# Designing a nanobody against an Entotheonella protein

The target is an organic solvent tolerance-like N-terminal domain-containing protein from Entotheonella, possibly just one domain of it. The site spans several β-strands and nearby loops, mixing charged and hydrophobic side chains.

Target sequence: MTFDRQTQTFLFQERVRVRRCDMTILCDRLRVFNDSAGQHVERLLFTGNVRMEQGARRVTAERAEYFDAEQKLILTGNPKAWDIEEQNELTGEEIVVFLEEDKMFVKQAHVRFHPRQQPSESP

Starting nanobody (VHH), 115 residues: QVQLQESGGGLVQAGGSLRLSCAVSGITGGIGGSYWYRQAPGKQRELVAIIDSRGIEIYADSAKGRFTISRDNTKNTVYLQMDNLKPEDTAVYYCNATWGGDDYWGQGTQVTVSS

The predicted pose of the binder on its target:
Amino acid sequence: MTFDRQTQTFLFQERVRVRRCDMTILCDRLRVFNDSAGQHVERLLFTGNVRMEQGARRVTAERAEYFDAEQKLILTGNPKAWDIEEQNELTGEEIVVFLEEDKMFVKQAHVRFHPRQQPSESP
Amino acid sequence: QVQLQESGGGLVQAGGSLRLSCAVSGITGGIGGSYWYRQAPGKQRELVAIIDSRGIEIYADSAKGRFTISRDNTKNTVYLQMDNLKPEDTAVYYCNATWGGDDYWGQGTQVTVSS
């Protein structure tokens, strides 16, 4: 752990692991942004081989940013999401996870793994 | 075997609401992941919303804040509540659901939003 005087942040490097309840986030680098009083975390920036696990849910990306006030996680850099109990893989330009609502929003979403069969044209 | 029946489409003025239903029959146990897609004339079919087997809701950006997907497992029915409809939402809406490792499609229901 190092303190970066230019950004007034703490930096964690190499095999970083963050746990919150049943959620675990792994990455190469974590930067912690506290409030102006230095008492509470306001934002986390995860970079490098980001992997999130929560129950059966899995998400990977190049970058993730956590916002404490909104309880949301924004994933970018080829984000992919799936559930180990389902055969679907969700991708997009950006995935937003709202941690308290079990909701996700995906920009330019694509689903893989046999998600469709063409409709029949038979009467 | 497995059949999907969509209903609830129609003609509505901008700002109005519609609730689409997709009834799934011919299965035992619960529905797996369930999807709503739409296809406007001359455009590619696009994802609107997903509800997975655990109840996690996933929305495309175009649906954010206006559409809500839900499921009633006692009726094996998936819903799409569409509020504050815009002319750009005019499309054929397709239900897709998974069961037993396969996925199944409905025939589609037309939604037309007039200005």

All structures and outcomes here are computed predictions, untested by experiment. Numbering runs sequentially along each chain, without an antibody scheme, and residues are the binder's unless marked as the target's. Each candidate is made from and compared with the baseline, the best design so far.

## 1. Y35S

Q: Is there any binding benefit from Y35S?

A: Neither benefit nor harm is predicted, so the baseline stays. In CDR1, Y35 hydrogen-bonds to target N88 and rests against target V111. Serine makes no lasting contact, suggesting that these interactions are dispensable in the starting design.

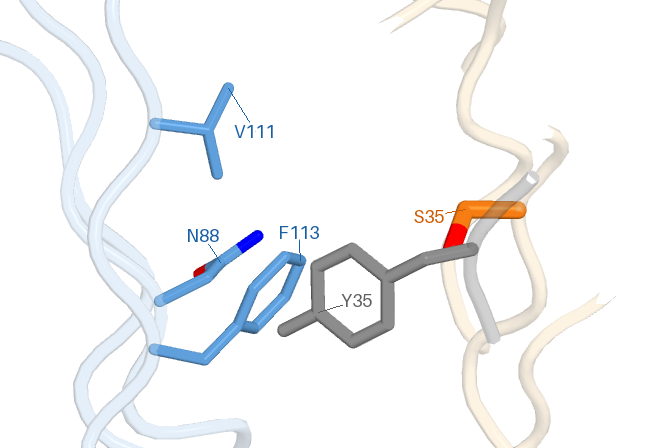
Y35S near target N88, V111 and F113, with the old side chain gray, the new one orange and target residues blue. Only one of the repeated predictions is pictured each time, with dashes for its possible hydrogen bonds; only those that persist from model to model count as bonds in the text.

## 2. R54L

Q: What's the likely effect of R54L?

A: A large predicted loss in binding. In CDR2, R54 forms salt bridges with target D83 and E85. With leucine, no reliable binding pose emerges, plausibly because this acidic patch loses its positive partner.

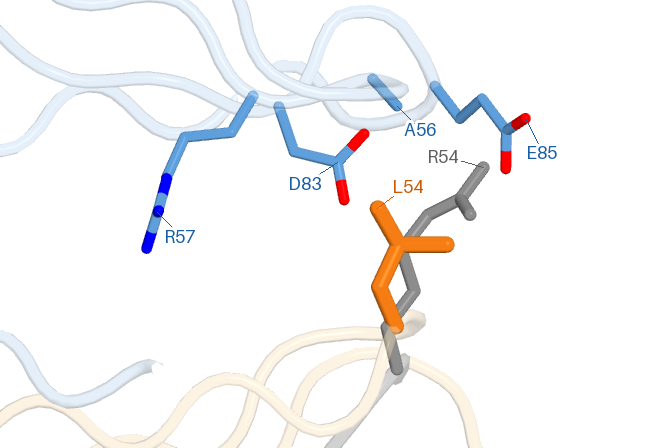
R54L near target R57, D83 and E85.

## 3. D103E

Q: Would D103E count as affinity-maturing?

A: Yes, predicted affinity rises greatly, and this becomes the baseline. In CDR3, D103 has no stable contact, whereas glutamate lies against target F113, perhaps thanks to its extra methylene. Y35 also settles against target N88, and G101 gains a backbone hydrogen bond to target Q87.

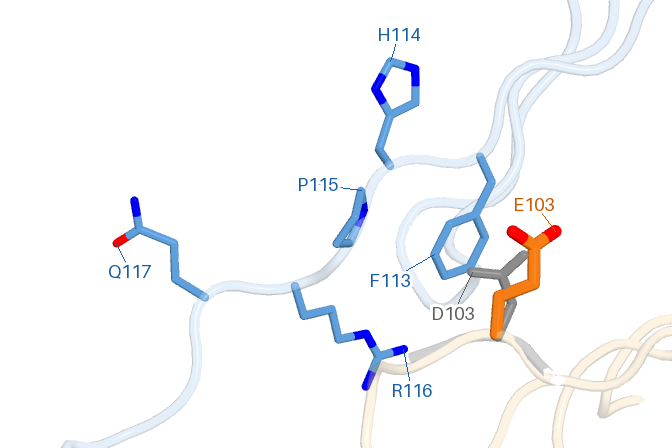
D103E beside target F113 through Q117.

## 4. E103W

Q: Does E103W make the nanobody less effective at binding?

A: Yes, it is predicted to be less effective. Despite its size, tryptophan fails to keep the contact with target F113. In CDR2, S53 also loses its hydrogen bonds to target E86, and I56 leaves target R57. E103 stays.

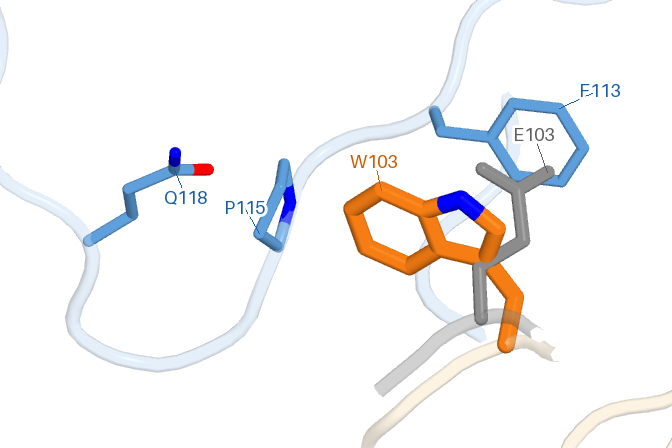
E103W near target F113, P115 and Q118.

## 5. G101W

Q: Is G101W likely to make the binder stickier?

A: No, it is predicted to be far less sticky. The backbone of G101 hydrogen-bonds to target Q87, while the variant cannot be placed with confidence. This part of CDR3 may need glycine's small size or flexibility.

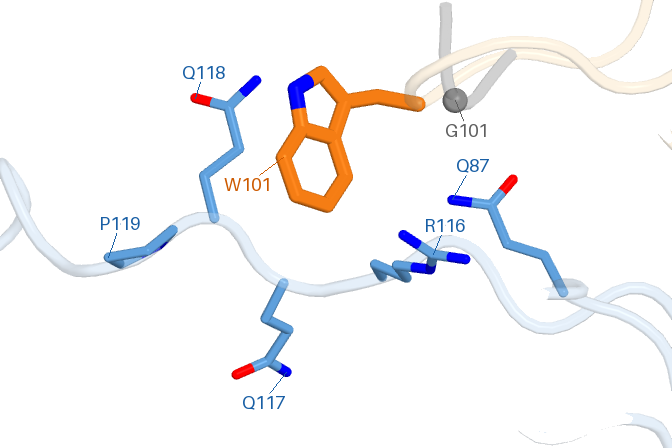
G101W near target Q87, R116 and Q118.

## 6. I58F

Q: Does I58F bring any binding benefit?

A: None; it is a severe predicted liability. In CDR2, I58 nestles against hydrophobic target L90 and M104. Phenylalanine is also hydrophobic, yet leaves the pose uncertain, which suggests that shape matters here.

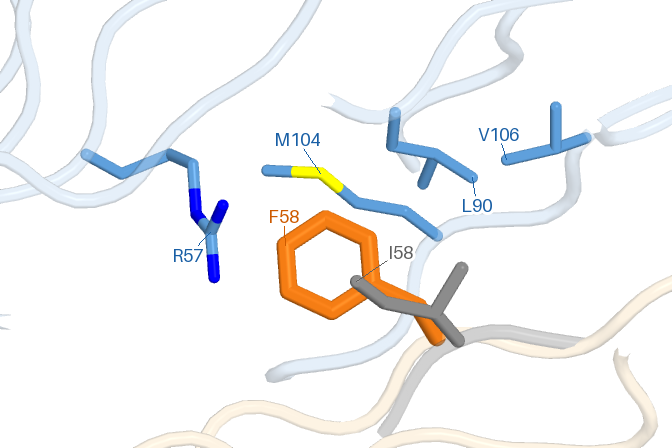
I58F near target L90, M104 and V106.

## 7. I58K

Q: What is I58K likely to do?

A: Binding is expected to fall sharply. Isoleucine's fit against target L90 and M104 gives way to an unresolved pose. Burying lysine's charge on this nonpolar patch is probably costly.

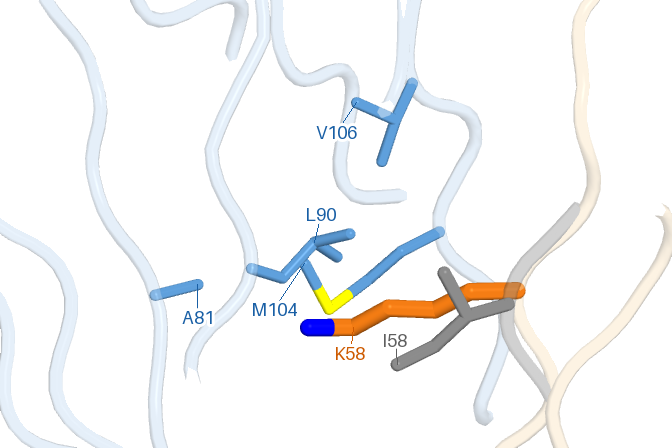
I58K laid onto the baseline pose, near target L90, M104 and V106.

## 8. D52T

Q: Would D52T mature affinity?

A: No, it badly erodes predicted affinity. In CDR2, D52 sits near the like charges of target D83 and E86, yet neutral threonine yields no dependable pose. The contacts do not explain this result.

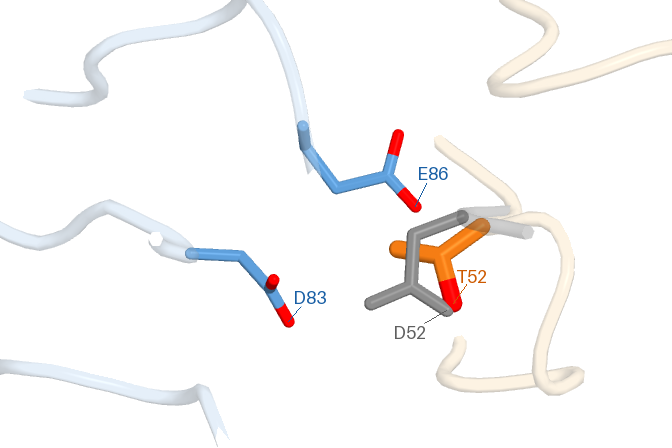
D52T laid onto the baseline pose, near target D83 and E86.

## 9. S53R/I58F

Q: Does S53R/I58F render the binder less effective?

A: Yes, modelled binding is weaker, and neither substitution is kept. R53 retains serine's backbone hydrogen bond to target E86, trades the other hydrogen bond for packing, and adds a salt bridge to target E85. F58 still meets target L90 and M104. I50 gains contact with target L90, while I56 loses target R57. The setback is smaller than with I58F alone, so arginine may partly compensate.

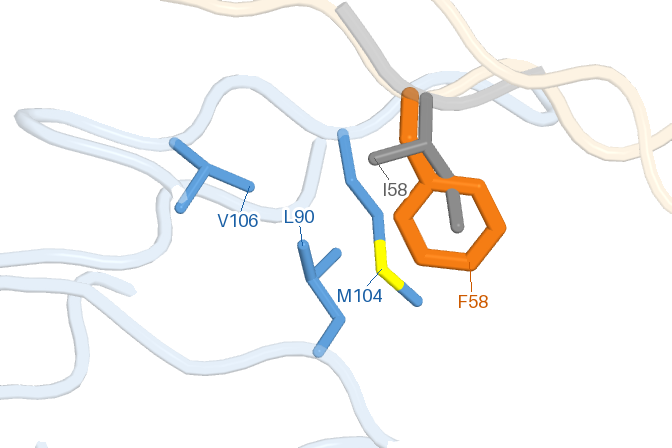
The I58F substitution of this pair, near target L90, M104 and V106.

## 10. D102V

Q: Should D102V make the binder stickier?

A: No, the prediction is less sticky. Binder D102 in CDR3 only grazes target F113, and valine merely brushes target Q87 and F113. Neighboring G101 loses its backbone hydrogen bond to target Q87, so the cost may lie in loop shape.

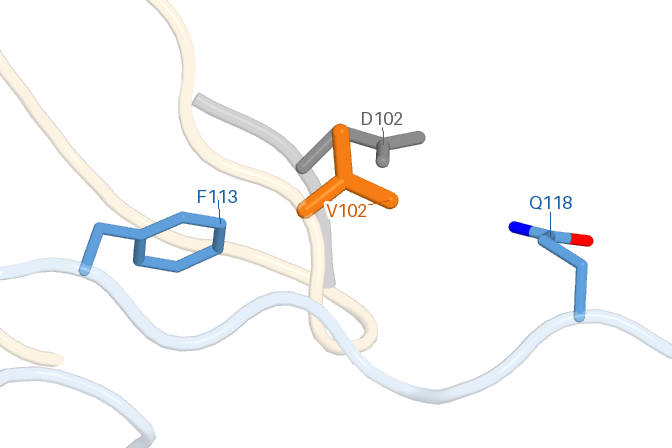
D102V near target F113 and Q118.

## 11. I56F

Q: Is there any binding benefit from I56F?

A: Yes, a predicted benefit, and F56 joins E103 in the baseline. Isoleucine contacts target R57 and D102. Phenylalanine keeps both and adds target K103 and M104. Its broad ring plausibly covers more of the nonpolar portions of these side chains.

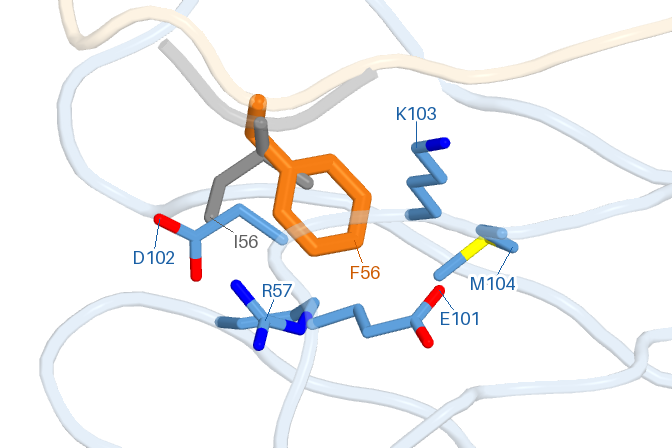
I56F near target R57, D102, K103 and M104.

## 12. G55D/Y59F

Q: What's the likely effect of G55D/Y59F?

A: A predicted loss in binding, with a different pose. In CDR2, Y59 pairs its backbone with target M104 and V106 and leans on target F105. F59 instead pairs with and lies against target R17. D55 skims target R19 and R20, whereas glycine has no regular partner. Neither substitution can be blamed separately, and both are dropped.

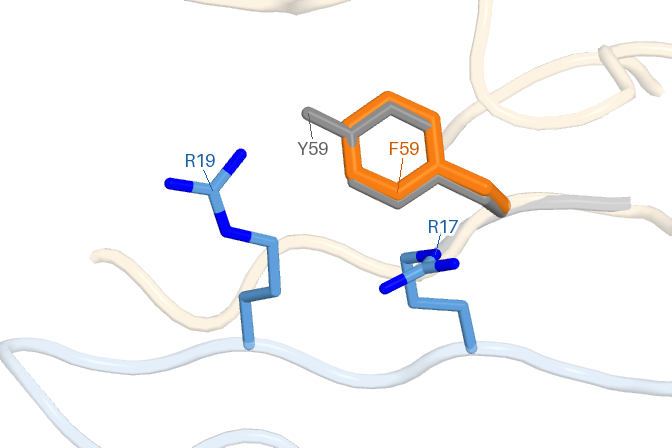
Y59F near target R17 and R19, with the old binder laid onto the new pose.

## 13. G32K/G33Y

Q: Would G32K/G33Y be considered affinity-maturing?

A: Yes, predicted affinity improves, and both enter the baseline. Of these CDR1 glycines, G32 has no consistent contact and G33 just brushes target E86. K32 now forms salt bridges with target D83 and E85, Y33 hydrogen-bonds to target D83, and both press against target D83 and E86.

R54 gives up its salt bridges to this patch, and D52 no longer crowds target D83. Framework D61 gains a hydrogen bond to the backbone of target Q108, and T98 in CDR3 gains one to target E86. CDR1 appears to take over the acidic patch, though each substitution's share is unknown.

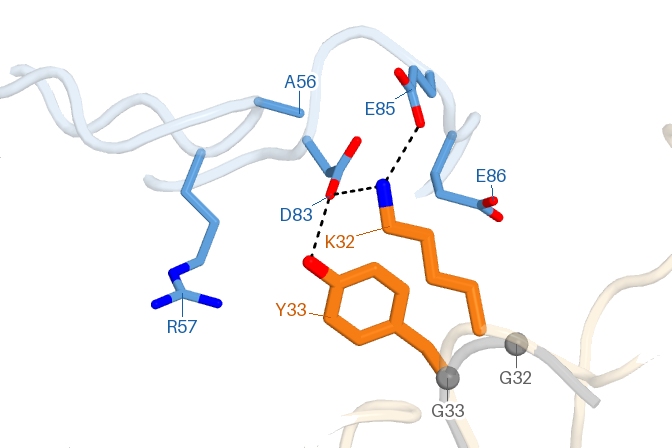
G32K/G33Y near target D83, E85 and E86, with the old binder laid onto the new pose.

## 14. G101Y

Q: Does G101Y leave the binder less effective?

A: Yes, computed binding declines. G101 now only lightly touches target Q87, F113 and R116. Tyrosine sits against target Q87 and Q118, but T98 loses its hydrogen bond to target E86, and R54 approaches the like charge of target R57. These costs may outweigh the new packing.

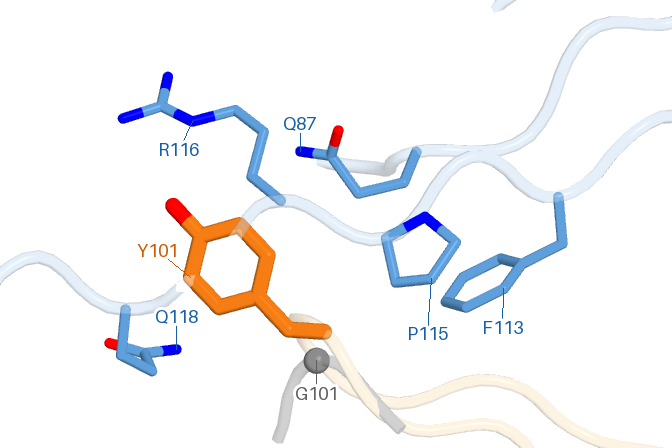
G101Y near target Q87, F113, R116 and Q118.

## 15. F56L

Q: Is F56L likely to make the binder stickier?

A: No, it is expected to be less sticky. Leucine keeps target R57, D102 and K103 but misses target M104. The pose shifts, and K32 loses its salt bridges and its packing against target E86. The ring may help hold the whole binder in position.

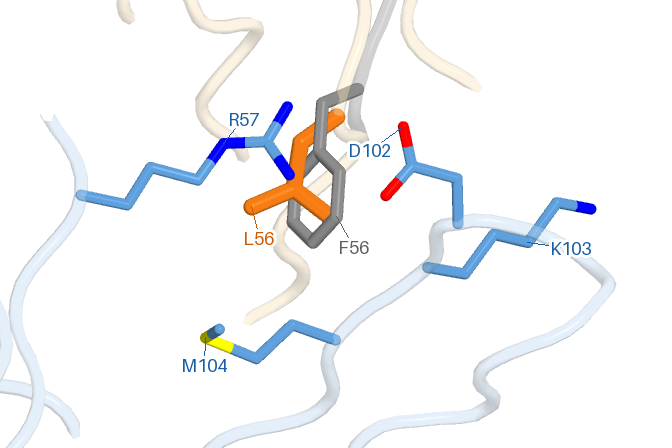
F56L near target R57, D102, K103 and M104.

## 16. G101Q

Q: Does binding benefit from G101Q?

A: No, it is a major predicted liability. The pose shifts, and glycine's light contacts give way to a glancing one with target S36. K32 loses its salt bridge to target D83, and D61 its hydrogen bond to target Q108. As with tryptophan and tyrosine, the loop seems to accommodate a larger residue poorly.

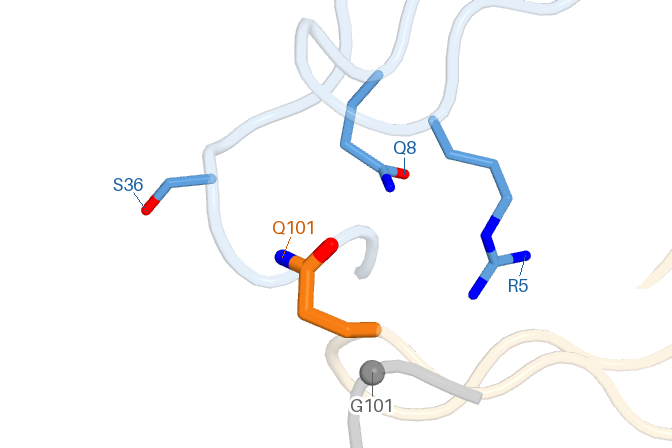
G101Q near target R5, Q8 and S36, with the old binder laid onto the new pose.

## 17. Y35D

Q: What effect is Y35D likely to have?

A: A steep drop in predicted binding. Tyrosine hydrogen-bonds to and rests on target N88, which aspartate hardly reaches. The pose shifts, and K32 loses its salt bridges and its packing against target E86. Since serine is tolerated in the starting design, negative charge near an acidic patch may be the problem, although the baselines differ.

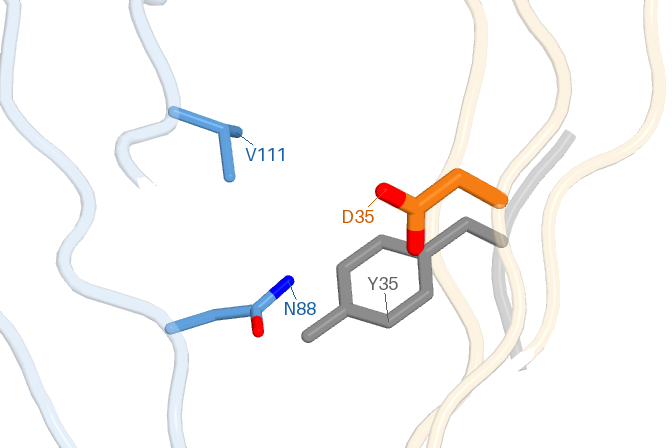
Y35D near target N88 and V111.

## 18. F56I/E103D

Q: Is F56I/E103D an affinity-maturing change?

A: No, predicted affinity erodes severely. Restoring both starting residues removes the ring that spans target R57 and D102 through M104, along with the glutamate that reaches target F113. No trustworthy pose remains. K32 and Y33 apparently cannot compensate, though the two losses cannot be separated here.

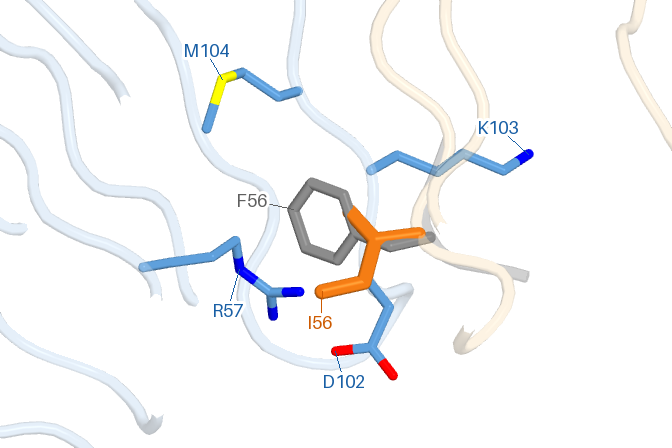
F56I laid onto the baseline pose, near target R57, D102, K103 and M104.

## 19. I58M

Q: Does I58M make the binder less effective?

A: Yes, it is predicted to be much less effective. Methionine keeps target M104 but loses target L90. D61 swaps its hydrogen bond to target Q108 for backbone pairing with target V106, K64 meets target F105, and R54 nears the positive target R57. As with phenylalanine and lysine, isoleucine's compact, branched shape seems hard to replace.

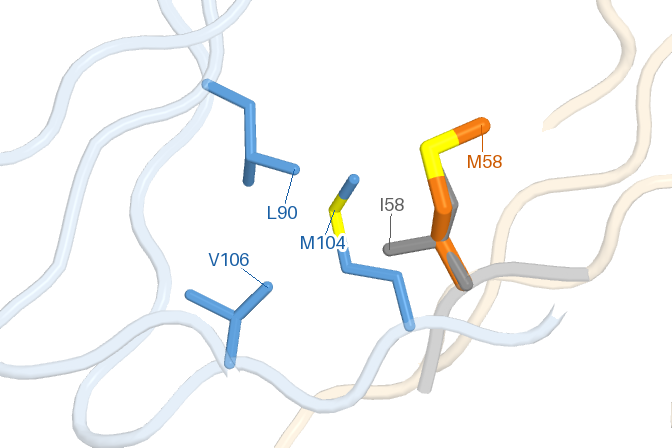
I58M near target L90, M104 and V106.

## What this target wants from a binder

The best design is candidate 13, carrying G32K/G33Y/I56F/D103E. It is predicted to bind far better than the start, and its interface is modelled with confidence.

Final sequence: QVQLQESGGGLVQAGGSLRLSCAVSGITGGIKYSYWYRQAPGKQRELVAIIDSRGFEIYADSAKGRFTISRDNTKNTVYLQMDNLKPEDTAVYYCNATWGGDEYWGQGTQVTVSS

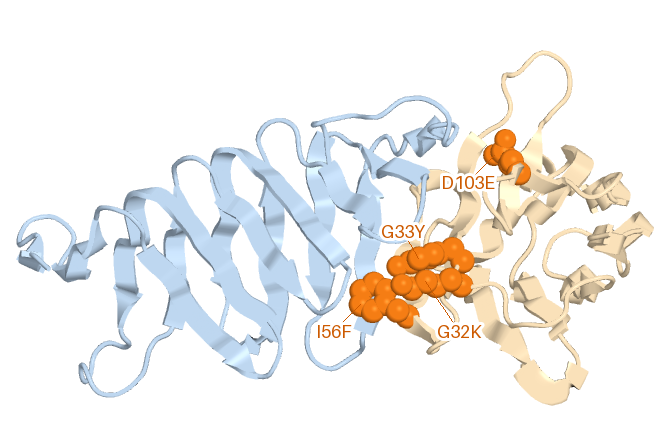
The final complex, with the target pale blue, the binder pale orange and side chains that differ from the start as orange spheres.

The predictions favor a CDR2 that pairs with a target strand, joining the backbones of E57 and Y59 to target D102, M104 and V106. E57 also forms a salt bridge with target K103. Alongside, they favor an aromatic ring at 56 that reaches target M104, and isoleucine at 58 against target L90 and M104.

At the target's acidic D83, E85 and E86, they favor positive charge and hydrogen-bond donors, supplied by K32, Y33 and T98. They also favor keeping D52, which ends up in a salt bridge with target R57. In CDR3, the preferred residues are glycine at 101, aspartate at 102 and glutamate at 103, the last against target F113.

The predictions argue against large residues at 101, valine at 102, tryptophan at 103, aspartate at 35, smaller aliphatic residues at 56, and phenylalanine, lysine or methionine at 58. They also disfavor removing the positive charge at 54 while it is the acidic patch's only salt-bridge partner.